# Mutations in a minibinder against a nuclear transport factor 2 family protein

The target is a nuclear transport factor 2 family protein from Polyangium.

Target sequence: MKEAEARQIIEAYFHAAMKEPDIRVFTAFFAPDGVLEDPVGTPPLRGREAIASFLEAGKSKLGPSEIVVREIITCGSESAVRWSGDLLTKRGERLNIEGIGVFTFDEQNKLRHVREFYDVAKLLAIFS

Starting binder sequence: MDYENMTKEEIDALILRMIAAHFRFKAGKEADPDDPDLKGITLEEVESLLFFFILYRGYLERQR

The predicted pose of the binder on its target:
Amino acid sequence: MKEAEARQIIEAYFHAAMKEPDIRVFTAFFAPDGVLEDPVGTPPLRGREAIASFLEAGKSKLGPSEIVVREIITCGSESAVRWSGDLLTKRGERLNIEGIGVFTFDEQNKLRHVREFYDVAKLLAIFS
Amino acid sequence: MDYENMTKEEIDALILRMIAAHFRFKAGKEADPDDPDLKGITLEEVESLLFFFILYRGYLERQR
């Protein structure tokens, strides 16, 4: 996969995660048996239904938010992405957070595996 | 709920059960009435607890 193609898909993925009201638009980025580790160290969320549950739970706590791709390095079907998030809670609290995601695509350019690395303590402090 | 006394395994199992409850709510059903930890739980509570416990589990993993 070319790096420009991977970037375009990953930007659309983050946009769907943050802005799209229909969760199926977001989960369609994954293969049907795709896996999300978010963050790495938690139980892997296997399949579109588990992934949807996590995203909907997170969106229930967020107002308008944005995640921006800052850097990407692509090798084969994998991309390592440095991103930044401008998150707003429904209570009006704002958090700037950065992270690294590793995105593994299948041969149909669907996500087989996404592994997110970020300082989860920052999120936990706001949402607890 | 006294989450600070839960083991990582107990948290992981609770996360999976809350995902199942969330899916049942989205299908227009109630949470599993036979799960004592989820008795009487609402969709809003499931979403809040699921989000919290996923983040908390990640926090515990990073403490090493």

All structures and binding outcomes here come from prediction, and none has been measured.

## Step 1: S48D and F51I

Both mutations lie in helix 2 of the starting binder, which is the first reference, or best design so far. Binder S48 hydrogen-bonds to target K61, and F51 contacts target F54, A57, G58, K61 and F127.

The predicted call is enhanced binding, and the variant becomes the reference. D48 forms a salt bridge with K61, while I51 keeps the phenylalanine's contacts except K61. Charge pairing and a more compact hydrophobic side chain may both help, but this step cannot separate them.

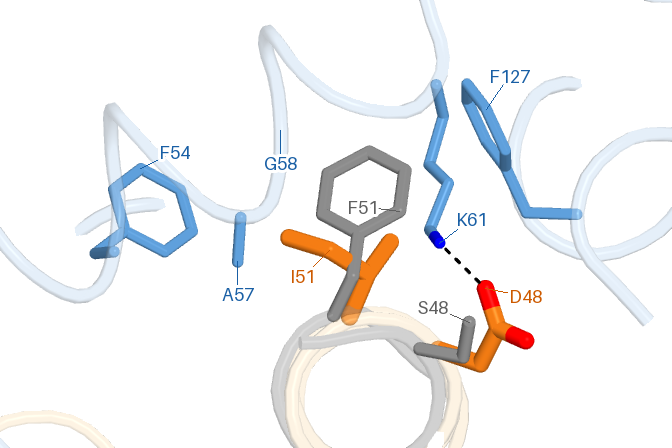
S48D and F51I are shown with target F54, A57, G58, K61 and F127, with old side chains in gray, new ones in orange and target residues in blue. Only one of the repeated predictions is pictured each time, with dashes for its possible hydrogen bonds; the description keeps to bonds found in a majority of the models.

## Step 2: K26H and L55Y

Binder K26, in helix 1, forms a salt bridge with target E56. L55, in helix 2, rests against target V120, L123, L124 and F127.

One would expect this variant to bind more weakly than the reference, which is retained. H26 only grazes E56. Y55 adds target F54 to the leucine's contacts, but binder R62 loses its backbone hydrogen bond to target Y118. The cost could come from the missing salt bridge, from a bulky, polar-tipped ring in a hydrophobic patch, or from both.

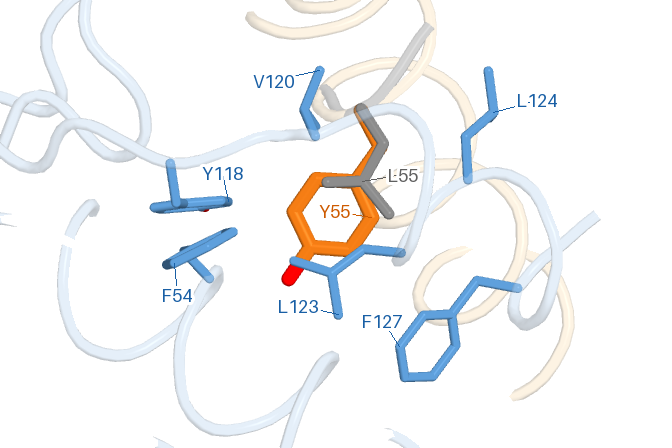
L55Y is shown with target F54, Y118, V120, L123, L124 and F127.

## Step 3: F23W

Binder F23, in helix 1, lies against target E49.

Modelled binding is on par with the reference, so the mutation is not kept. W23 retains the contact and adds a hydrogen bond to E49, while binder F52 loses contact with target S128. A hydrogen bond to a surface glutamate competes with water, which may explain the lack of gain.

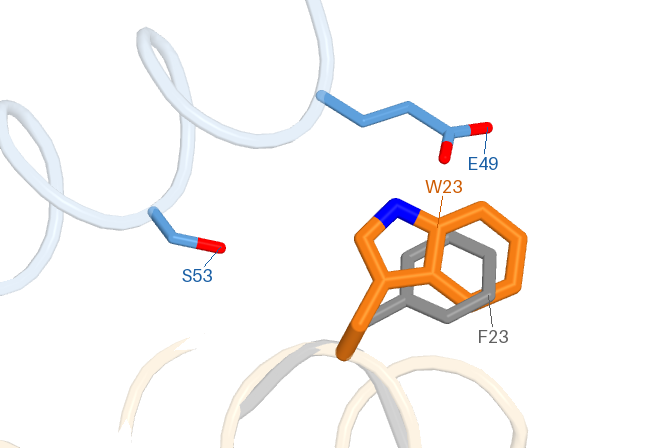
F23W is shown with target E49 and S53.

## Step 4: D48S

This mutation restores the original serine in helix 2, where binder D48 touches target K61 and forms a salt bridge with it.

The prediction is reduced binding, and D48 stays. S48 makes a neutral hydrogen bond to K61. Because I51 is unchanged, the comparison isolates position 48 and suggests that a negative charge suits this lysine better than a hydroxyl does.

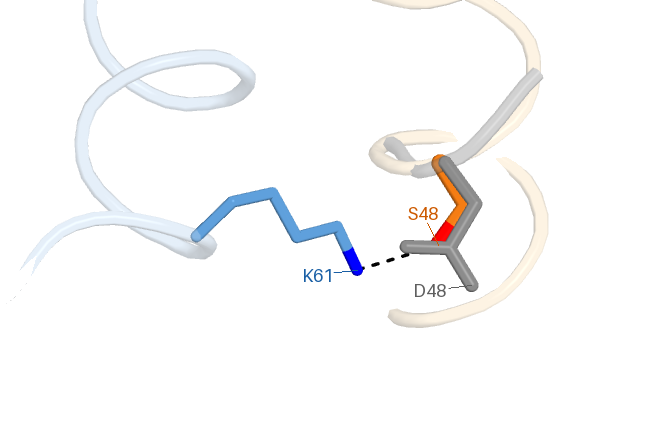
D48S is shown with target K61.

## Step 5: E47L and L55A

In helix 2, binder E47 touches target A57 and hydrogen-bonds to S60. L55 covers the hydrophobic patch of target V120, L123, L124 and F127.

The variant is expected to bind far more weakly, and the reference stands. It cannot be placed on the target with confidence, so its contacts are unknown. Leucine cannot make the glutamate's hydrogen bond and alanine offers much less hydrophobic surface, but the share of each in the result is unresolved.

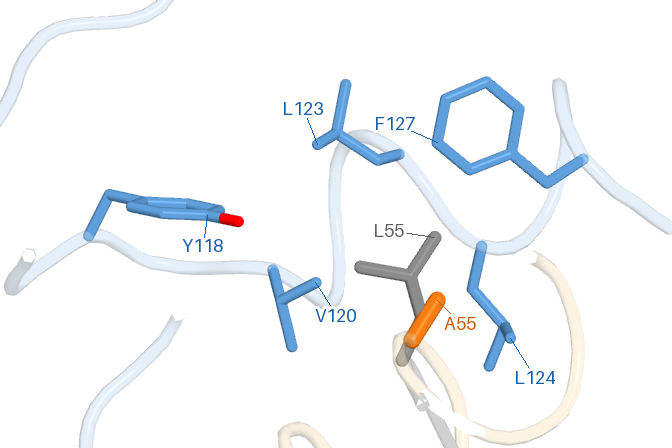
L55A is shown with target Y118, V120, L123, L124 and F127.

## Step 6: I19V and I51F

Binder I19, in helix 1, contacts target A50. I51, in helix 2, contacts target F54, A57, G58 and F127.

The modelled binder is likely looser than the reference and is set aside. V19 still reaches A50, while F51 gains K61 and loses F54. Binder Y56 also loses target L124, and R62 loses Y118 and V120. The larger ring may shift helix 2, although an effect of V19 cannot be excluded.

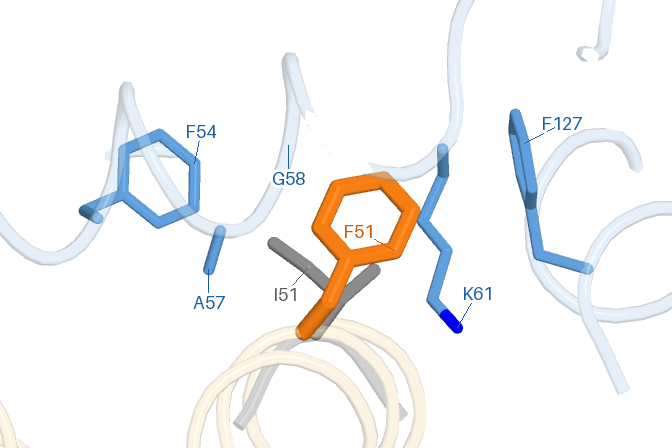
I51F is shown with target F54, A57, G58, K61 and F127.

## Step 7: R62Q

Near the end of helix 2, binder R62 forms a salt bridge with target D119, hydrogen-bonds to the backbone of Y118 and touches V120.

The predicted effect is stronger binding, and R62Q enters the reference. Q62 gives up the salt bridge but hydrogen-bonds to the backbones of both Y118 and V120. An amide can donate and accept hydrogen bonds, so it plausibly matches this stretch of backbone better than the longer, charged arginine.

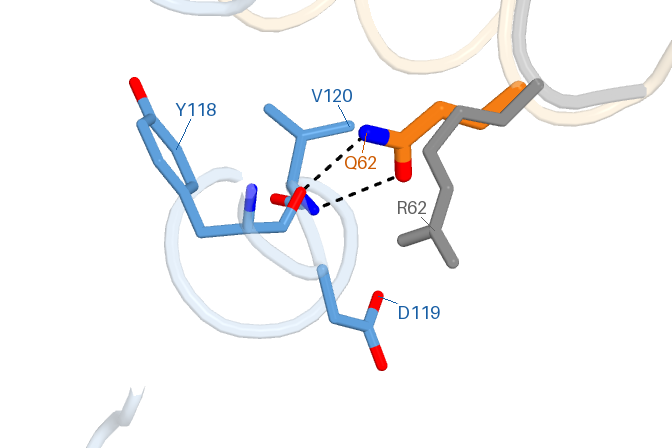
R62Q is shown with target Y118, D119 and V120.

## Step 8: G58A

Binder G58, in helix 2, makes only marginal contact with target P39, T42 and V120.

One would expect the alanine variant to bind more tightly, and it becomes the reference. Its methyl group sits against P39 and V120. Binder L16 and I19 gain target P43 and L45, respectively, while binder L50, I51 and I54 lose target S53, F54 and T42. The methyl probably fills a small gap, and alanine also favors a helix more than glycine does.

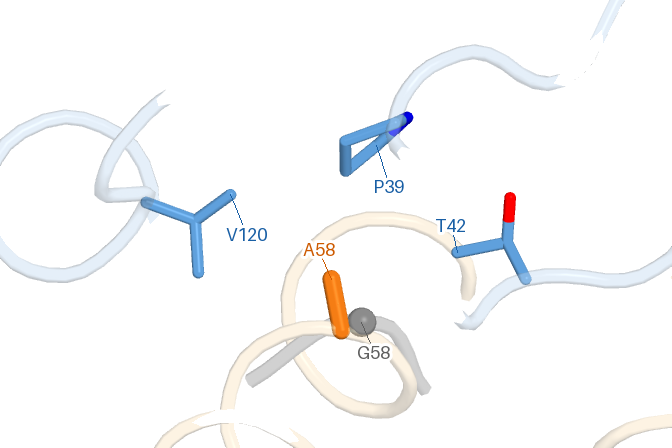
G58A is shown with target P39, T42 and V120.

## Step 9: I51F

This time the mutation is made alone. Binder I51 now contacts target A57, G58 and F127.

Predicted binding is far weaker than for the reference, so I51 stays. F51 keeps those contacts and adds K61, but binder L16 and I19 lose target P43 and L45. The ring may be too bulky to let both helices settle against the target, which would also fit step 6.

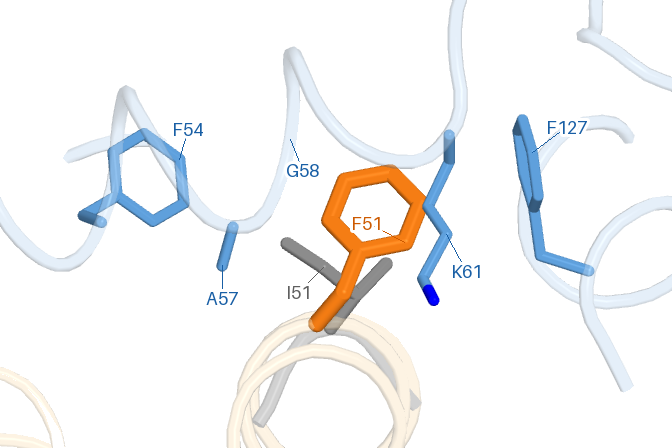
I51F is shown with target F54, A57, G58, K61 and F127.

## Step 10: F23N

Binder F23 still rests against target E49 from helix 1.

The call is no predicted change in binding, and the reference is unchanged. N23 keeps the E49 contact and hydrogen-bonds to target S53. As with tryptophan, an added hydrogen bond brings no evident benefit, and the position appears not to need a ring.

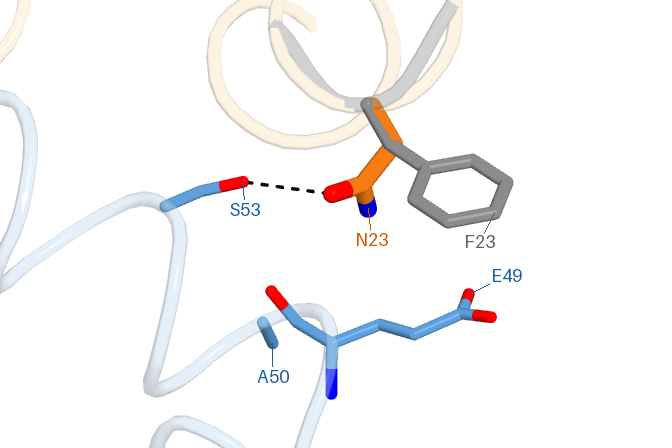
F23N is shown with target E49, A50 and S53.

## Step 11: I19V and F23I

These binder positions are one turn apart in helix 1. I19 contacts target L45 and A50, and F23 contacts target E49.

The pair is expected to bind more tightly than the reference, and both mutations are carried forward. V19 keeps A50 but loses L45, and I23 keeps E49. The contacts do not explain the gain. Smaller side chains may fit better together here, but neither mutation is tested alone.

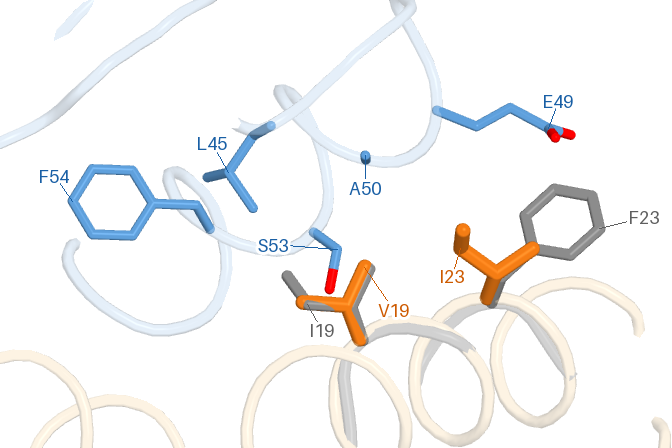
I19V and F23I are shown with target L45, E49, A50, S53 and F54.

## Step 12: A27K

Binder A27, in helix 1, has no persistent contact with the target.

The modelled variant is likely level with the reference and is not adopted. K27 forms a salt bridge with target E49. At the edge of the interface, its benefit may be offset by the cost of displacing water and restraining a flexible lysine.

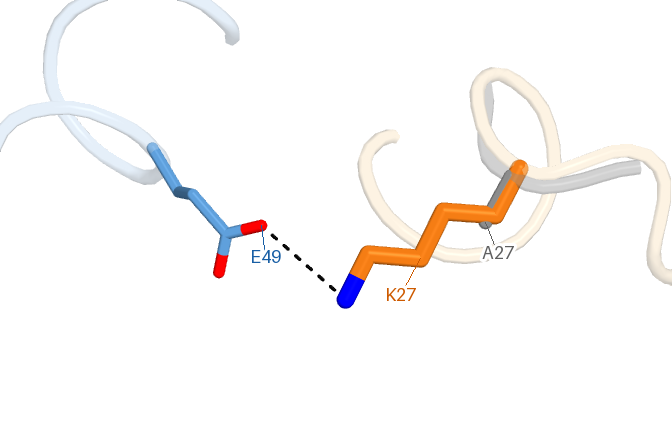
A27K is shown with target E49.

## Step 13: L55A and E61D

In helix 2, binder L55 contacts target V120, L123, L124 and F127, and E61 lies against target G41.

The predicted call is reduced binding, so neither mutation is kept. A55 reaches only L124, whereas D61 preserves the G41 contact. Lost hydrophobic burial at position 55 is the likelier cause, consistent with step 5, although D61 may contribute.

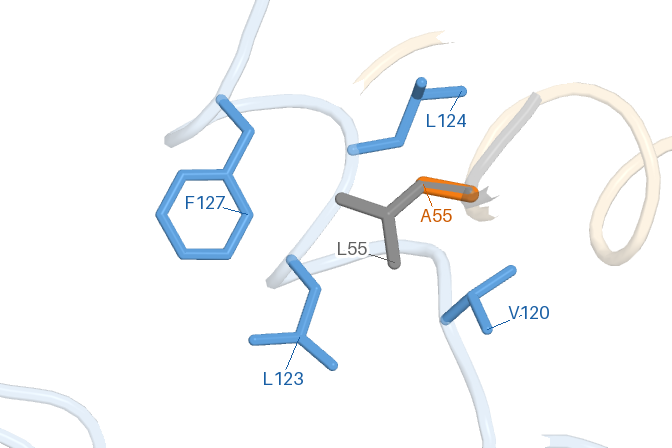
L55A is shown with target V120, L123, L124 and F127.

## Step 14: K39R and E61N

Binder K39 sits in a loop and makes no lasting target contact. E61, in helix 2, touches target G41.

One would expect this variant to bind about as tightly as the reference, which remains in place. R39 also makes no lasting contact, and N61 still touches G41. That contact apparently does not depend on a negative charge.

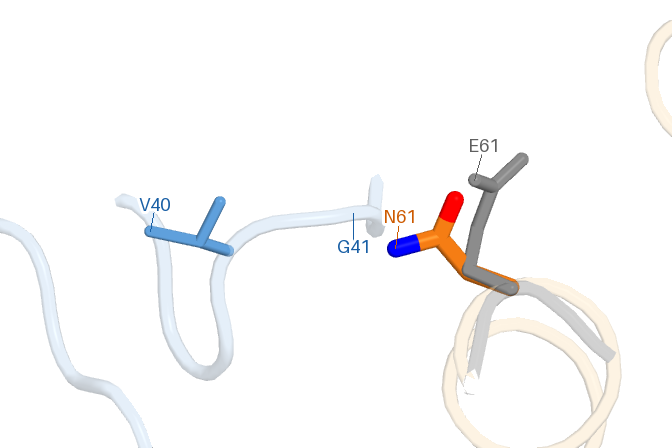
E61N is shown with target V40 and G41.

## Step 15: Y59R

Binder Y59, in helix 2, leans against target L124.

Binding is predicted to match the reference, and Y59 is retained. R59 contacts both L124 and V120. The aliphatic part of arginine can probably stand in for the ring while its charged tip stays in water.

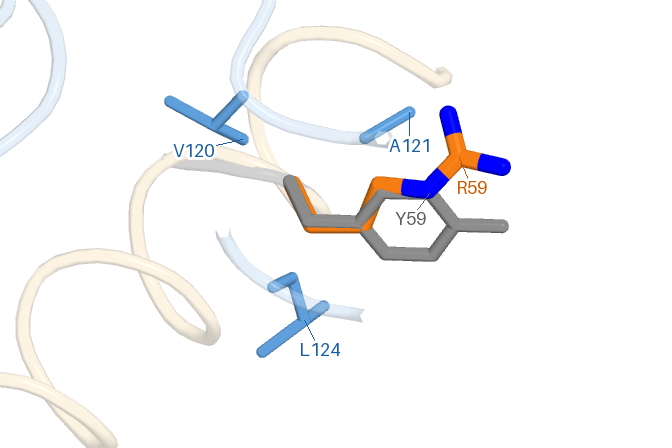
Y59R is shown with target V120, A121 and L124.

## Step 16: I15W

Binder I15, in helix 1, contacts P43 in a target loop.

The prediction is weaker binding, and the reference holds. W15 touches target L45 and F54 as well as P43. Binder L50 and I54 gain target A57 and T42, but H22 and R57 lose target E56 and T42. The large indole may disturb the fit of both helices more than its added contacts repay.

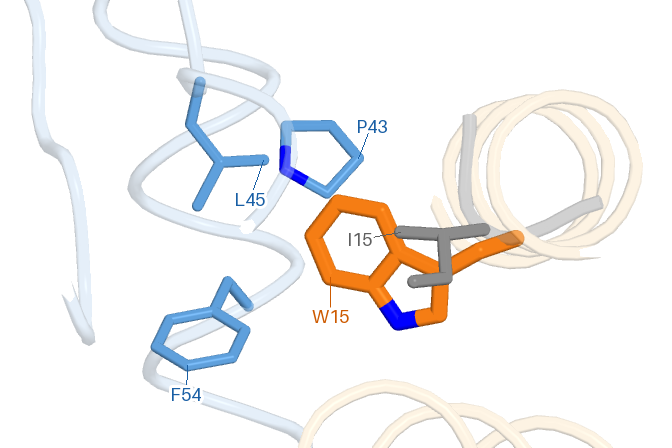
I15W is shown with target P43, L45 and F54.

## The combined mutations

The best design comes from step 11 and carries I19V, F23I, S48D, F51I, G58A and R62Q. It is predicted to bind far better than the starting binder, and its interface is modelled with confidence.

Final binder sequence: MDYENMTKEEIDALILRMVAAHIRFKAGKEADPDDPDLKGITLEEVEDLLIFFILYRAYLEQQR

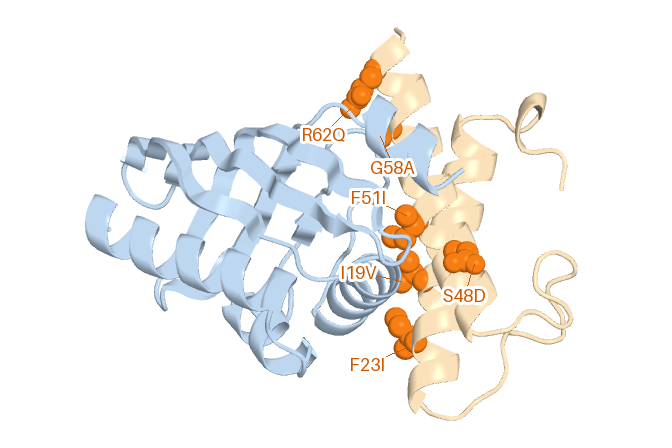
The final complex is shown with the target in pale blue, the binder in pale orange and the side chains that differ from the start as orange spheres.

## What the predictions favor

The predictions favor compact hydrophobic side chains along binder helix 2: isoleucine at 51 against target A57, G58 and F127, leucine at 55 against V120, L123, L124 and F127, and alanine at 58 against P39 and V120. The evidence for L55 comes only from paired mutations. On either side, they favor aspartate at 48 for target K61 and glutamine at 62 for the backbone of Y118 and V120.

In helix 1, they favor I15 against target P43, and V19 with I23 against target A50 and E49. Binder K26, paired with target E56, and E47, beside target A57, are prudent to keep, though neither is changed alone.

The predictions disfavor large rings at binder positions 15 and 51 and serine at 48, and probably tyrosine or alanine at 55. Positions 23, 27, 39, 59 and 61 tolerate the substitutions tried, and added polar contacts to target E49 or S53 bring no predicted gain.